The starting design is a 66-residue minibinder with two helices, set against an RNA polymerase sigma-70 factor. All the structures and outcomes here are computed, and none has been tested in the lab.

Target sequence: MEIEKNTLSLQLKRAKEGNQSAYRFLLDAHWNLVYRFQLKRVRNPIDAEDITIETFAKAFDRINTYDEAFTFSTWLIAISKNIQIDKTRKKNASVYTNTATDSDEQLKNIADASPTPEDILITEQNLAQLLRYIKMLNPMYQEVIQLRYFQEMSYDEIAISTKETLNNVKVRLLRAKKLLAEIITQK

Starting binder: PPSPPSSEEDEEELRRLLPRIPRAIPRIIKAVKRSGSPSAFRIAKLLVEFLLERAERFVERIERRR

Predicted starting complex, target first:
Amino acid sequence: MEIEKNTLSLQLKRAKEGNQSAYRFLLDAHWNLVYRFQLKRVRNPIDAEDITIETFAKAFDRINTYDEAFTFSTWLIAISKNIQIDKTRKKNASVYTNTATDSDEQLKNIADASPTPEDILITEQNLAQLLRYIKMLNPMYQEVIQLRYFQEMSYDEIAISTKETLNNVKVRLLRAKKLLAEIITQK
Amino acid sequence: PPSPPSSEEDEEELRRLLPRIPRAIPRIIKAVKRSGSPSAFRIAKLLVEFLLERAERFVERIERRR
């Protein structure tokens, strides 16, 4: 069920004005996206639901800070990632003297991908700072960065979504992340 | 005629759904208190209503499968 761009934009404007039916529209349209994303990351339906609830509570409270340079879906996913990371830090802090069981769980949750140095640099940035850096890129690069790093799509998924060849996605993403890494390291 | 007893699967799914709704409400209230914003109360009410509506649709679906 795809939402027309004009309809979504109208509901976002209404939500910024405090319209409750607009909030309901946004919630109905995006709940499963955030929940499924978080379920894949935490592999626990209860934790994924908790993160999703907190995501929407924070997002609607801060709706006026939403930057339309990014899709609303990407913005929600970014908020949910920060919430998930913060919950992980608090969990580790509360049990830092008893680490054996937590170490085993953390090893199971470690991604098995081998990221490039640019991947590591980009993923370590604060969300607000990263958004500022991404806005400095040409729009064609902003899109592929959002799909890869915020929505965590595979190259194949990006190719399908953008109707490009896999090779075109790889080339565009390689250039985009090198340019972004240059921007990040100039500081 | 009376419908057969609900399956063990349906009962277990309902048990998993129902406790999550009450546990979500304190989390929504906690988020509202953190924000301090007047709109946060309306957001909390919206989220509670949304979750209750989802639970009602799930229960209705289970009853139709009986």
């Amino acid at each position: 069920m795809e939402i027309e761009k004009n309809t979504l934009s109208l509901q976002l404007k209404r939500a910024k004005e405090g319209n409750q039916s607009a909030y309901r529209f946004l919630l109905d349209a995006h709940w499963n996206l955030v929940y499924r994303f978080q379920l894949k990351r935490v592999r626990n339906p209860i934790d994924a639901e908790d993160i999703t609830i907190e995501t929407f509570a924070k997002a609607f409270d801060r709706i006026n800070t939403y930057d339309e340079a990014f899709t609303f879906s990407t913005w929600l996913i970014a908020i949910s990632k920060n919430i998930q990371i913060d919950k992980t830090r608090k969990k580790n802090a509360s049990v830092y003297t008893n680490t054996a069981t937590d170490s085993d769980e953390q090893l199971k949750n470690i991604a098995d991908a081998s990221p490039t140095p640019e991947d590591i640099l980009i993923t370590e940035q604060n969300l607000a700072q990263l958004l500022r850096y991404i806005k400095m890129l040409n729009p064609m690069y902003q899109e592929v960065i959002q799909l890869r790093y915020f929505q965590e799509m595979s190259y194949d998924e990006i190719a399908i979504s953008t109707k490009e060849t896999l090779n075109n996605v790889k080339v565009r993403l390689l250039r985009a992340k090198k340019l972004l890494a240059e921007i990040i390291t100039q500081k | 005629p009376p419908s057969p007893p609900s399956s063990e699967e349906d009962e277990e799914e309902l048990r998993r759904l129902l406790p999550r709704i009450p546990r979500a409400i304190p989390r929504i209230i906690k988020a509202v208190k953190r924000s301090g914003s007047p709109s946060a109360f309306r957001i909390a009410k919206l989220l509670v209503e949304f979750l209750l509506e989802r639970a009602e649709r799930f229960v209705e679906r289970i009853e139709r499968r009986r």

The binder's second helix lays Ile43, Leu46, Leu47, Phe50 and Leu51 across a largely hydrophobic target patch that includes Tyr23, Leu27, Trp31, Ile53, Ala57 and Phe60. From the first helix, Arg20 and Arg27 pair with the target's Glu49 and Asp50. Each mutant is compared with the best design so far, the template. Mutated residues always belong to the binder, and the partners they touch to the target.

The first mutant changes Ser3 to Phe, Ala31 to Leu and Leu46 to Ala. Ser3 has no stable partner, Ala31 grazes Ala57, and Leu46 lies against Tyr23, Arg24, Leu27 and Phe60. Predicted binding is improved, and this becomes the template. Leu31 reaches Glu54, Ala46 keeps only Tyr23, and Phe3 stays off the target. The smaller residue at 46 may let the helix settle, since the binder's Arg42 gains a backbone hydrogen bond to Gln20.

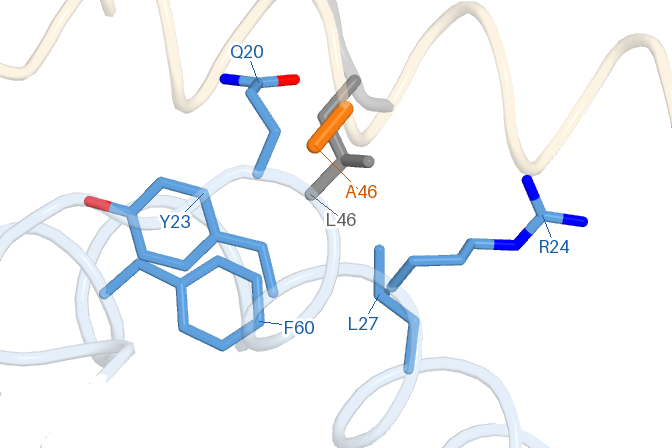
Leu46 to Ala near the target's Tyr23, Arg24, Leu27 and Phe60, with the old side chain gray, the new one orange and target residues blue. Each close-up shows one of several predicted models, with close polar atoms joined by dashes; some don't hold up in repeat predictions, and the text doesn't count them.

Next come Leu47 to Tyr, Leu51 to Tyr and Glu53 to Ser. Leu47 touches Leu27 and Ala57, Leu51 touches Trp31 and Ile53, and Glu53 pairs with Arg24. Predicted binding is greatly reduced, with no reliable placement of the binder. Bulky, hydroxyl-tipped rings probably fit badly where the leucines sat.

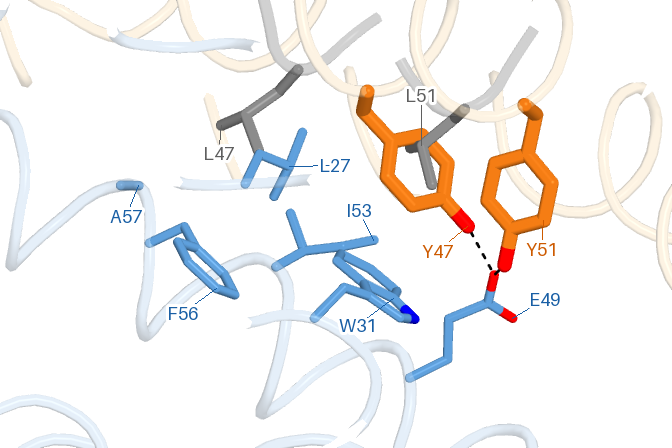
Leu47 to Tyr and Leu51 to Tyr by the target's Leu27, Trp31, Ile53 and Ala57.

Another mutant combines Leu31 to Tyr, Ser39 to Gly, Phe50 to Tyr and Arg54 to Tyr. Leu31 rests on Glu54, Ser39 brushes Tyr23, Phe50 spans Arg24, Leu27, Asp28 and Trp31, and Arg54 leans on Trp31. It is a poorer predicted binder, and its pose is uncertain. The added rings may crowd the interface, though no single cause can be identified.

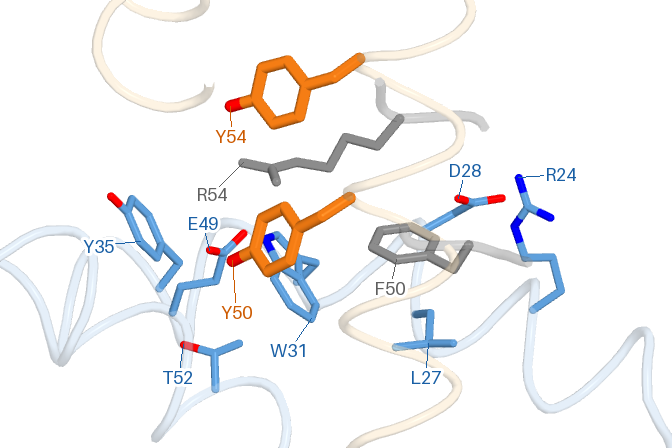
Phe50 to Tyr and Arg54 to Tyr, overlaid on the earlier pose, near the target's Leu27 and Trp31.

Ile28 to Val, Arg42 to His, Glu49 to Ala and Glu53 to Ala each shorten a side chain. Ile28 contacts Ile53, Arg42 hydrogen bonds to Gly18 and Gln20, and Glu53 pairs with Arg24, which Glu49 only skims. The set is predicted to be neutral, so the template stays. Val28 still meets Ile53 and His42 keeps the backbone bond to Gln20. The lost Gly18 bond and Arg24 salt bridge seem dispensable.

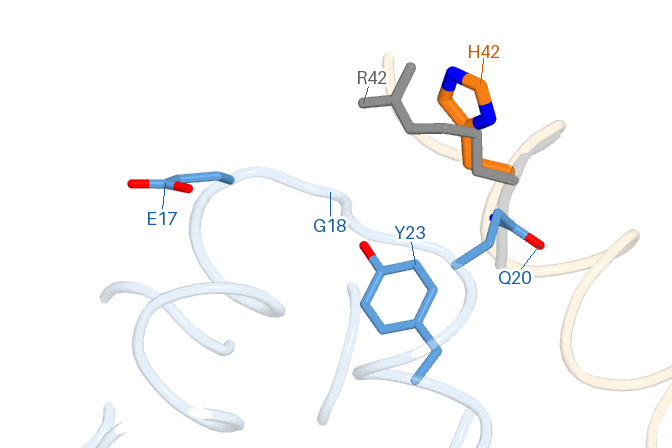
Arg42 to His beside the target's Gly18 and Gln20.

Now consider Arg23 to Tyr, Ile43 to Phe and Phe50 to Thr. Arg23 pairs with the target's Glu49, Ile43 nestles among Tyr23, Ala57, Phe60 and Asp61, and Phe50 covers Leu27 and Trp31. Predicted binding is reduced, and no dependable pose emerges. Overfilling one part of the patch while underfilling another is a plausible cause.

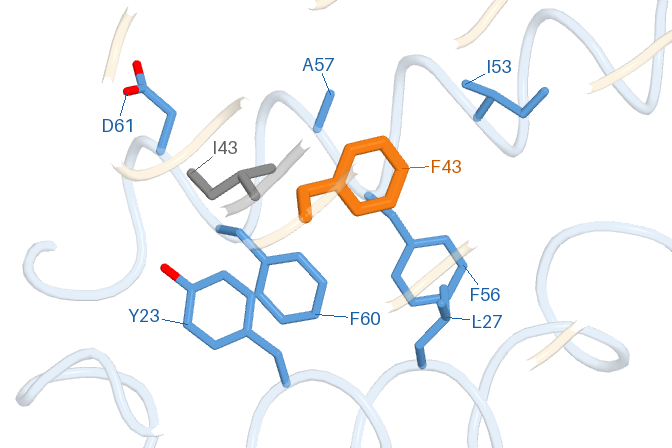
Ile43 to Phe among the target's Tyr23, Ala57, Phe60 and Asp61.

Pro22 to Ala, Val59 to Ile and Glu63 to His all alter residues with no lasting target contact. The modelled interface improves, giving a new template. The binder shifts and engages a second region, later in the target's sequence. Ala22 meets Asn126, Leu127 and Leu130, Ile59 lies on Arg148 and Glu152, and His63 hydrogen bonds to the backbone of Glu152 and Ser154. The binder's Leu14, Leu18 and Ile25 also find partners. This broader footprint likely explains the gain, perhaps helped by removing a helix-disrupting proline and an acid near Glu152.

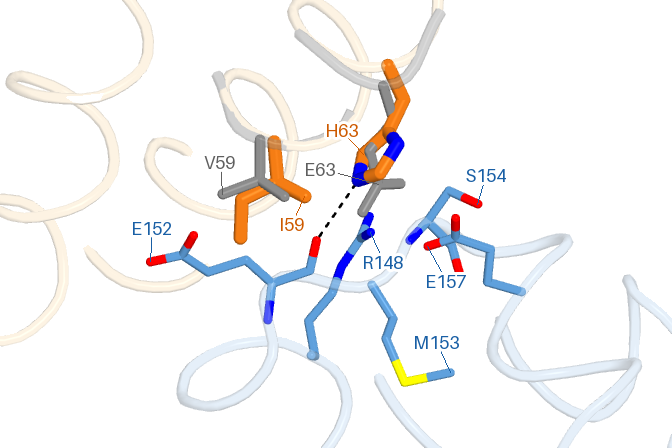
Glu63 to His and Val59 to Ile, with the old binder overlaid on the new pose, near the target's Arg148, Glu152 and Ser154.

The next mutant carries Ser39 to Ala, Glu53 to Arg and Glu56 to Leu. Ser39 skims Gly18 and Tyr23. Both glutamates now pair with Lys177, and Glu56 also hydrogen bonds to Tyr155 and, through backbone, Arg148. The modelled interface deteriorates sharply. The pose moves, Leu56 has no steady partner, and Arg53 pairs with Asp28 but sits close to the like-charged Arg24. This basic region probably needs an acid facing it.

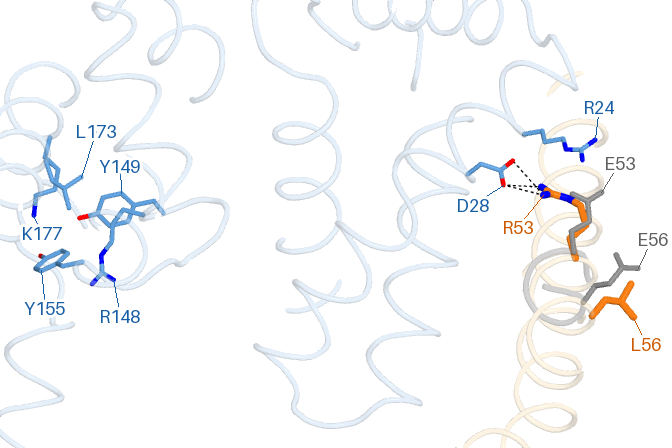
Glu56 to Leu and Glu53 to Arg near the target's Arg24, Asp28, Tyr155 and Lys177.

Leu51 to Met, Glu56 to Gly and Ile59 to Val follow. Leu51 touches Trp31, Glu56 holds Tyr155 and Lys177, and Ile59 rests on Arg148 and Glu152. Predicted binding is much reduced. Met51 keeps Trp31, but the binder shifts, and positions 56 and 59 lose their contacts. Again the acid at 56 looks important, and glycine may also loosen the helix.

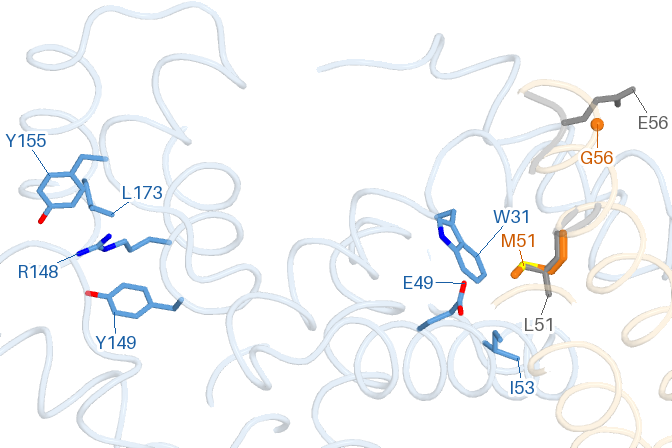
Glu56 to Gly and Leu51 to Met near the target's Trp31, Arg148 and Tyr155.

Then come Pro26 to Gln, Phe41 to Arg, Val48 to Ile and Glu56 to Asp. Pro26 grazes Asn126, Phe41 lies on Thr185, Val48 touches Ala181 and Ile184, and Glu56 pairs with Lys177. This is a better predicted binder and takes over as the template. Asp56 forms salt bridges with both Arg148 and Lys177 while keeping the Tyr155 bond. Gln26 settles against Asn126, Arg41 bonds to the Thr185 backbone, and Ile48 keeps valine's partners. The shorter acid may sit better between the positive charges, but the credit cannot be separated.

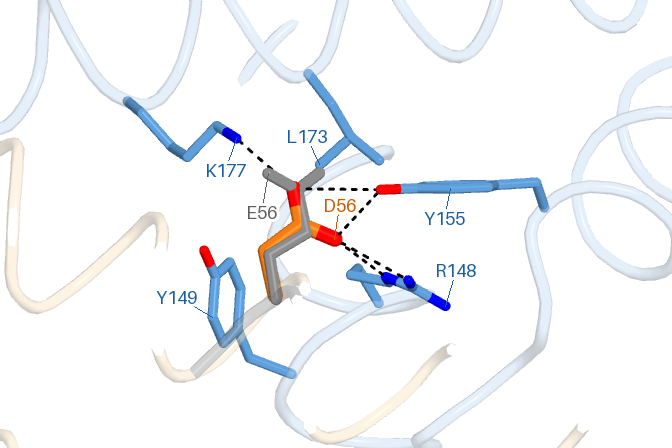
Glu56 to Asp among the target's Arg148, Tyr155 and Lys177.

Leu31 to Phe, Ile48 to Val and Leu52 to Arg alter contacts with Glu54, with Ala181 and Ile184, and with Tyr149 and Lys177, respectively. The combination is predicted to be deleterious. The pose changes, Phe31 moves to Ala57 and Asp61, and Val48 and Arg52 disengage. Repulsion between Arg52 and the target's Lys177 could contribute.

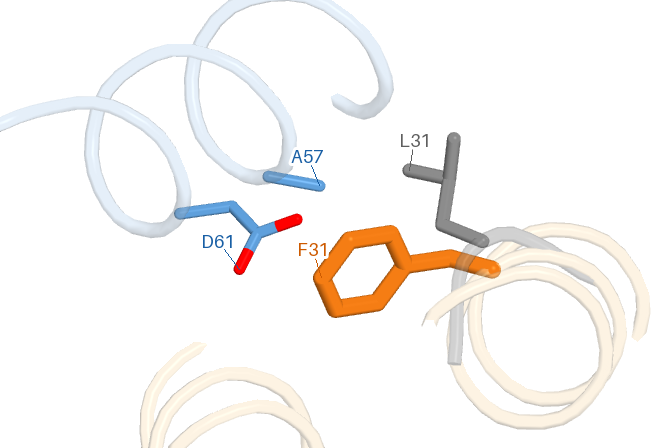
Leu31 to Phe, with the old binder overlaid on the new pose, by the target's Ala57 and Asp61.

Arg20 to Ala, Ile21 to Leu and Phe50 to His are tried together. Arg20 bonds to Tyr35, Pro45 and Glu49, Ile21 touches Tyr149, and Phe50 covers Leu27 and Trp31. Predicted binding is essentially unchanged, and the template is kept. Leu21 retains Tyr149, while His50 preserves most of the ring's packing and adds a hydrogen bond to Asp28. Ala20 gives up the arginine's bonds, suggesting they matter less than they appear to.

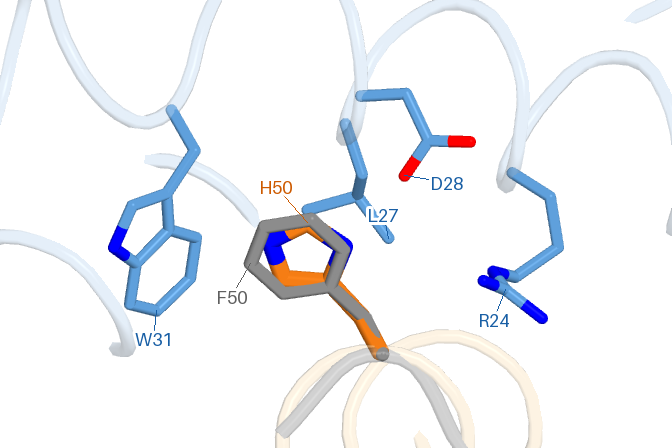
Phe50 to His against the target's Leu27, Asp28 and Trp31.

The following mutant has Leu14 to Ile, Leu31 to Tyr, Ala46 to Pro and Glu60 to Asp. The original residues touch Glu152, Glu54, Tyr23, and Arg148 with Tyr155, respectively. The modelled interface deteriorates. Tyr31 bonds to Asp61 and Pro46 adds contacts, but Asp60 loses the Arg148 salt bridge. The shorter acid seems not to reach, and proline may strain the helix.

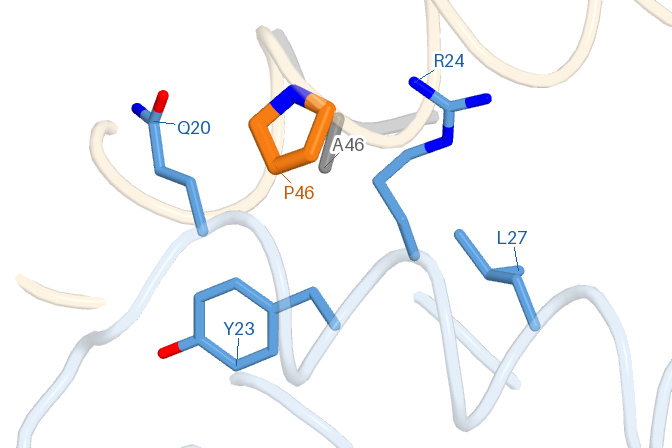
Ala46 to Pro near the target's Gln20, Tyr23 and Arg24.

Next are Leu31 to Asn, Asp56 to Glu and His63 to Arg. Leu31 sits on Glu54, Asp56 bridges Arg148 and Lys177, and His63 bonds to the backbone of Glu152 and Ser154. The result is a poorer predicted binder. Asn31 makes only glancing contact, Glu56 loses the Arg148 salt bridge, and Arg63 trades the Ser154 bond for a salt bridge to Glu152. Any of these might be responsible.

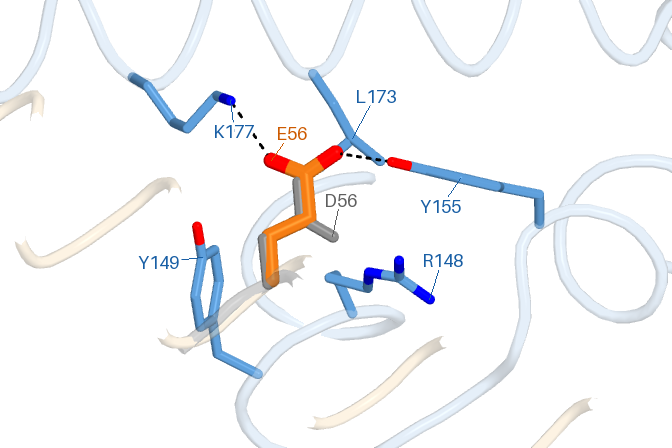
Asp56 to Glu beside the target's Arg148, Tyr155 and Lys177.

Leu14 to Ile, Arg20 to Leu and Ile28 to Glu all lie in the first helix, where the old residues meet Glu152, the Glu49 region and Ile53, respectively. Predicted binding is greatly reduced. Ile14 keeps its partner and Leu20 still touches Ile46 and Glu49, but Glu28 hardly reaches Ile53. Since losing Arg20 was tolerated earlier, a charge against this hydrophobic spot is the likelier culprit.

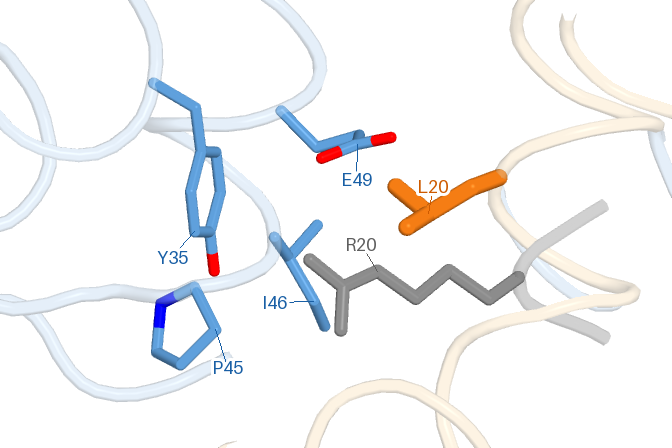
Arg20 to Leu near the target's Tyr35, Pro45, Ile46 and Glu49.

Another set is Ile25 to Phe, Phe50 to Glu, Ile59 to Trp and Glu60 to Trp. Ile25 touches Ile184, Phe50 covers Leu27 and Trp31, Ile59 lies along Arg148, Tyr149 and Glu152, and Glu60 pairs with Arg148. It is predicted to be strongly deleterious, leaving no trustworthy pose. An acid on the hydrophobic patch and large rings in the second region could each be disruptive.

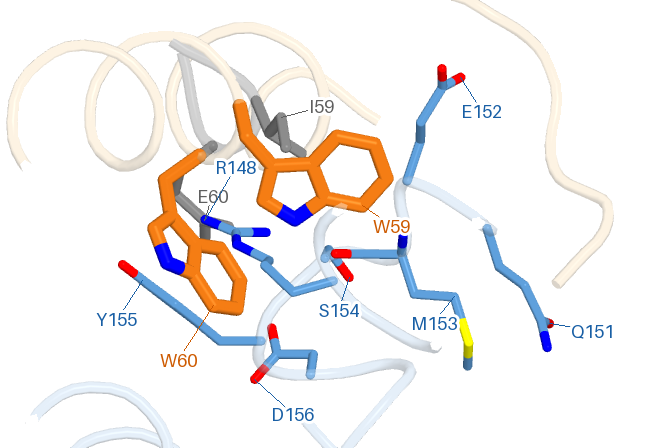
Ile59 to Trp and Glu60 to Trp, overlaid on the earlier pose, near the target's Arg148, Glu152 and Tyr155.

Ile28 to Leu, Arg41 to Ala and Glu53 to Asp come next. Ile28 touches Ile53, Arg41 bonds to Thr185, and Glu53 now only brushes Arg24, Tyr149 and Lys177. Predicted binding is about unchanged, so the template stands. Leu28 keeps Ile53 and Asp53 pairs with Arg24 and Lys177, perhaps offsetting the bonds lost at the binder's positions 41 and 20.

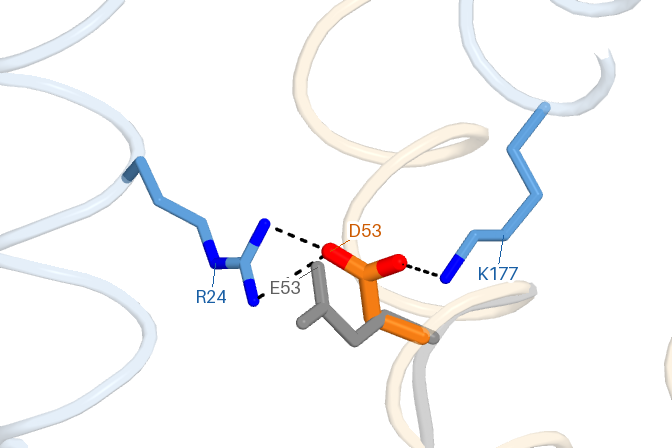
Glu53 to Asp with the target's Arg24 and Lys177.

Arg20 to Met, Leu31 to Tyr and Phe50 to Leu replace residues that contact the Glu49 region, Glu54, and the stretch from Arg24 to Trp31, respectively. The modelled interface deteriorates. Met20 scarcely touches the target, Tyr31 moves to Ala57, and Leu50 loses Arg24. His50 lost that contact too without evident cost, so suspicion falls on the missing ring at 50 or on Tyr31.

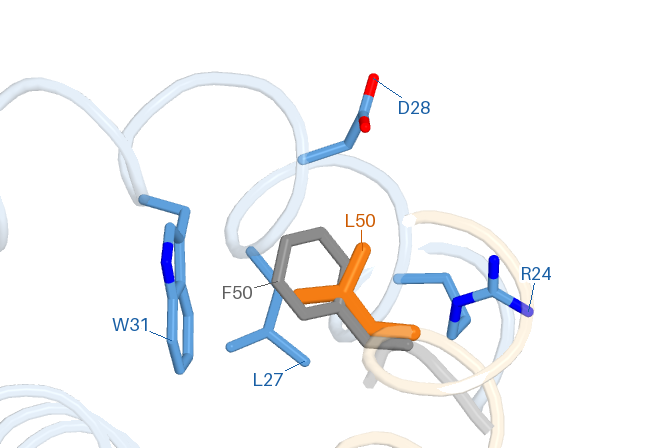
Phe50 to Leu against the target's Arg24, Leu27, Asp28 and Trp31.

A further mutant joins Gln26 to His, Lys45 to Pro, Ile48 to Val and Asp56 to Glu. Gln26 touches Asn126, Lys45 pairs with Glu182, Ile48 rests on Ala181 and Ile184, and Asp56 bridges Arg148 and Lys177. It is a far poorer predicted binder. His26 gains a bond to Gln129 and Val48 keeps its partners, but the Glu182 and Arg148 salt bridges disappear. Val48 and Glu56 both served in earlier templates, so Pro45, inside a helix, is the main suspect.

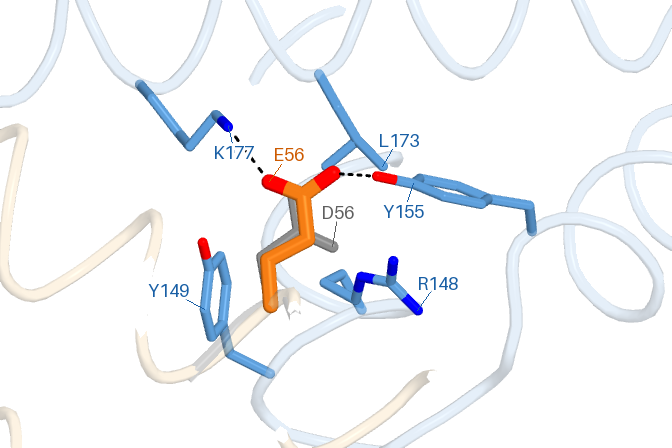
Asp56 to Glu near the target's Arg148, Tyr155 and Lys177.

The best design is therefore the template that introduced Asp56, a far better predicted binder than the start, with a confidently modelled interface. It carries Phe3, Ala22, Gln26, Leu31, Arg41, Ala46, Ile48, Asp56, Ile59 and His63.

Final binder: PPFPPSSEEDEEELRRLLPRIARAIQRIIKLVKRSGSPSARRIAKALIEFLLERADRFIERIHRRR

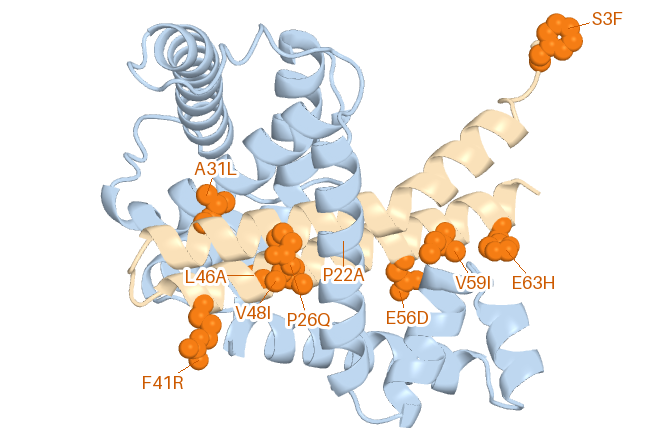
The final complex, with the target pale blue, the binder pale orange and side chains that differ from the start as orange spheres.

The predictions favor a binder that engages two regions of this target at once, although mutations always came in groups and each position's role is inferred. Against the patch around the target's Leu27, Trp31 and Ile53, they favor aliphatic side chains at binder positions 28, 43, 47 and 51, and Phe or His at 50. Leucine suits the neighboring position 31, where every replacement came in a poorer predicted binder.

In the second region, they favor acids facing the target's Arg148, Tyr155 and Lys177, with Asp at binder position 56 and the longer Glu at 60. Ala22, Ile25, Ile48, Leu52 and Ile59 supply the surrounding packing, and His63 bonds to the target's backbone. The binder's arginines at 20, 41 and 42 appear replaceable. The predictions disfavor charges on the hydrophobic patch, arginine near the target's Lys177, bulky rings in place of well-packed aliphatic residues, and proline within the second helix.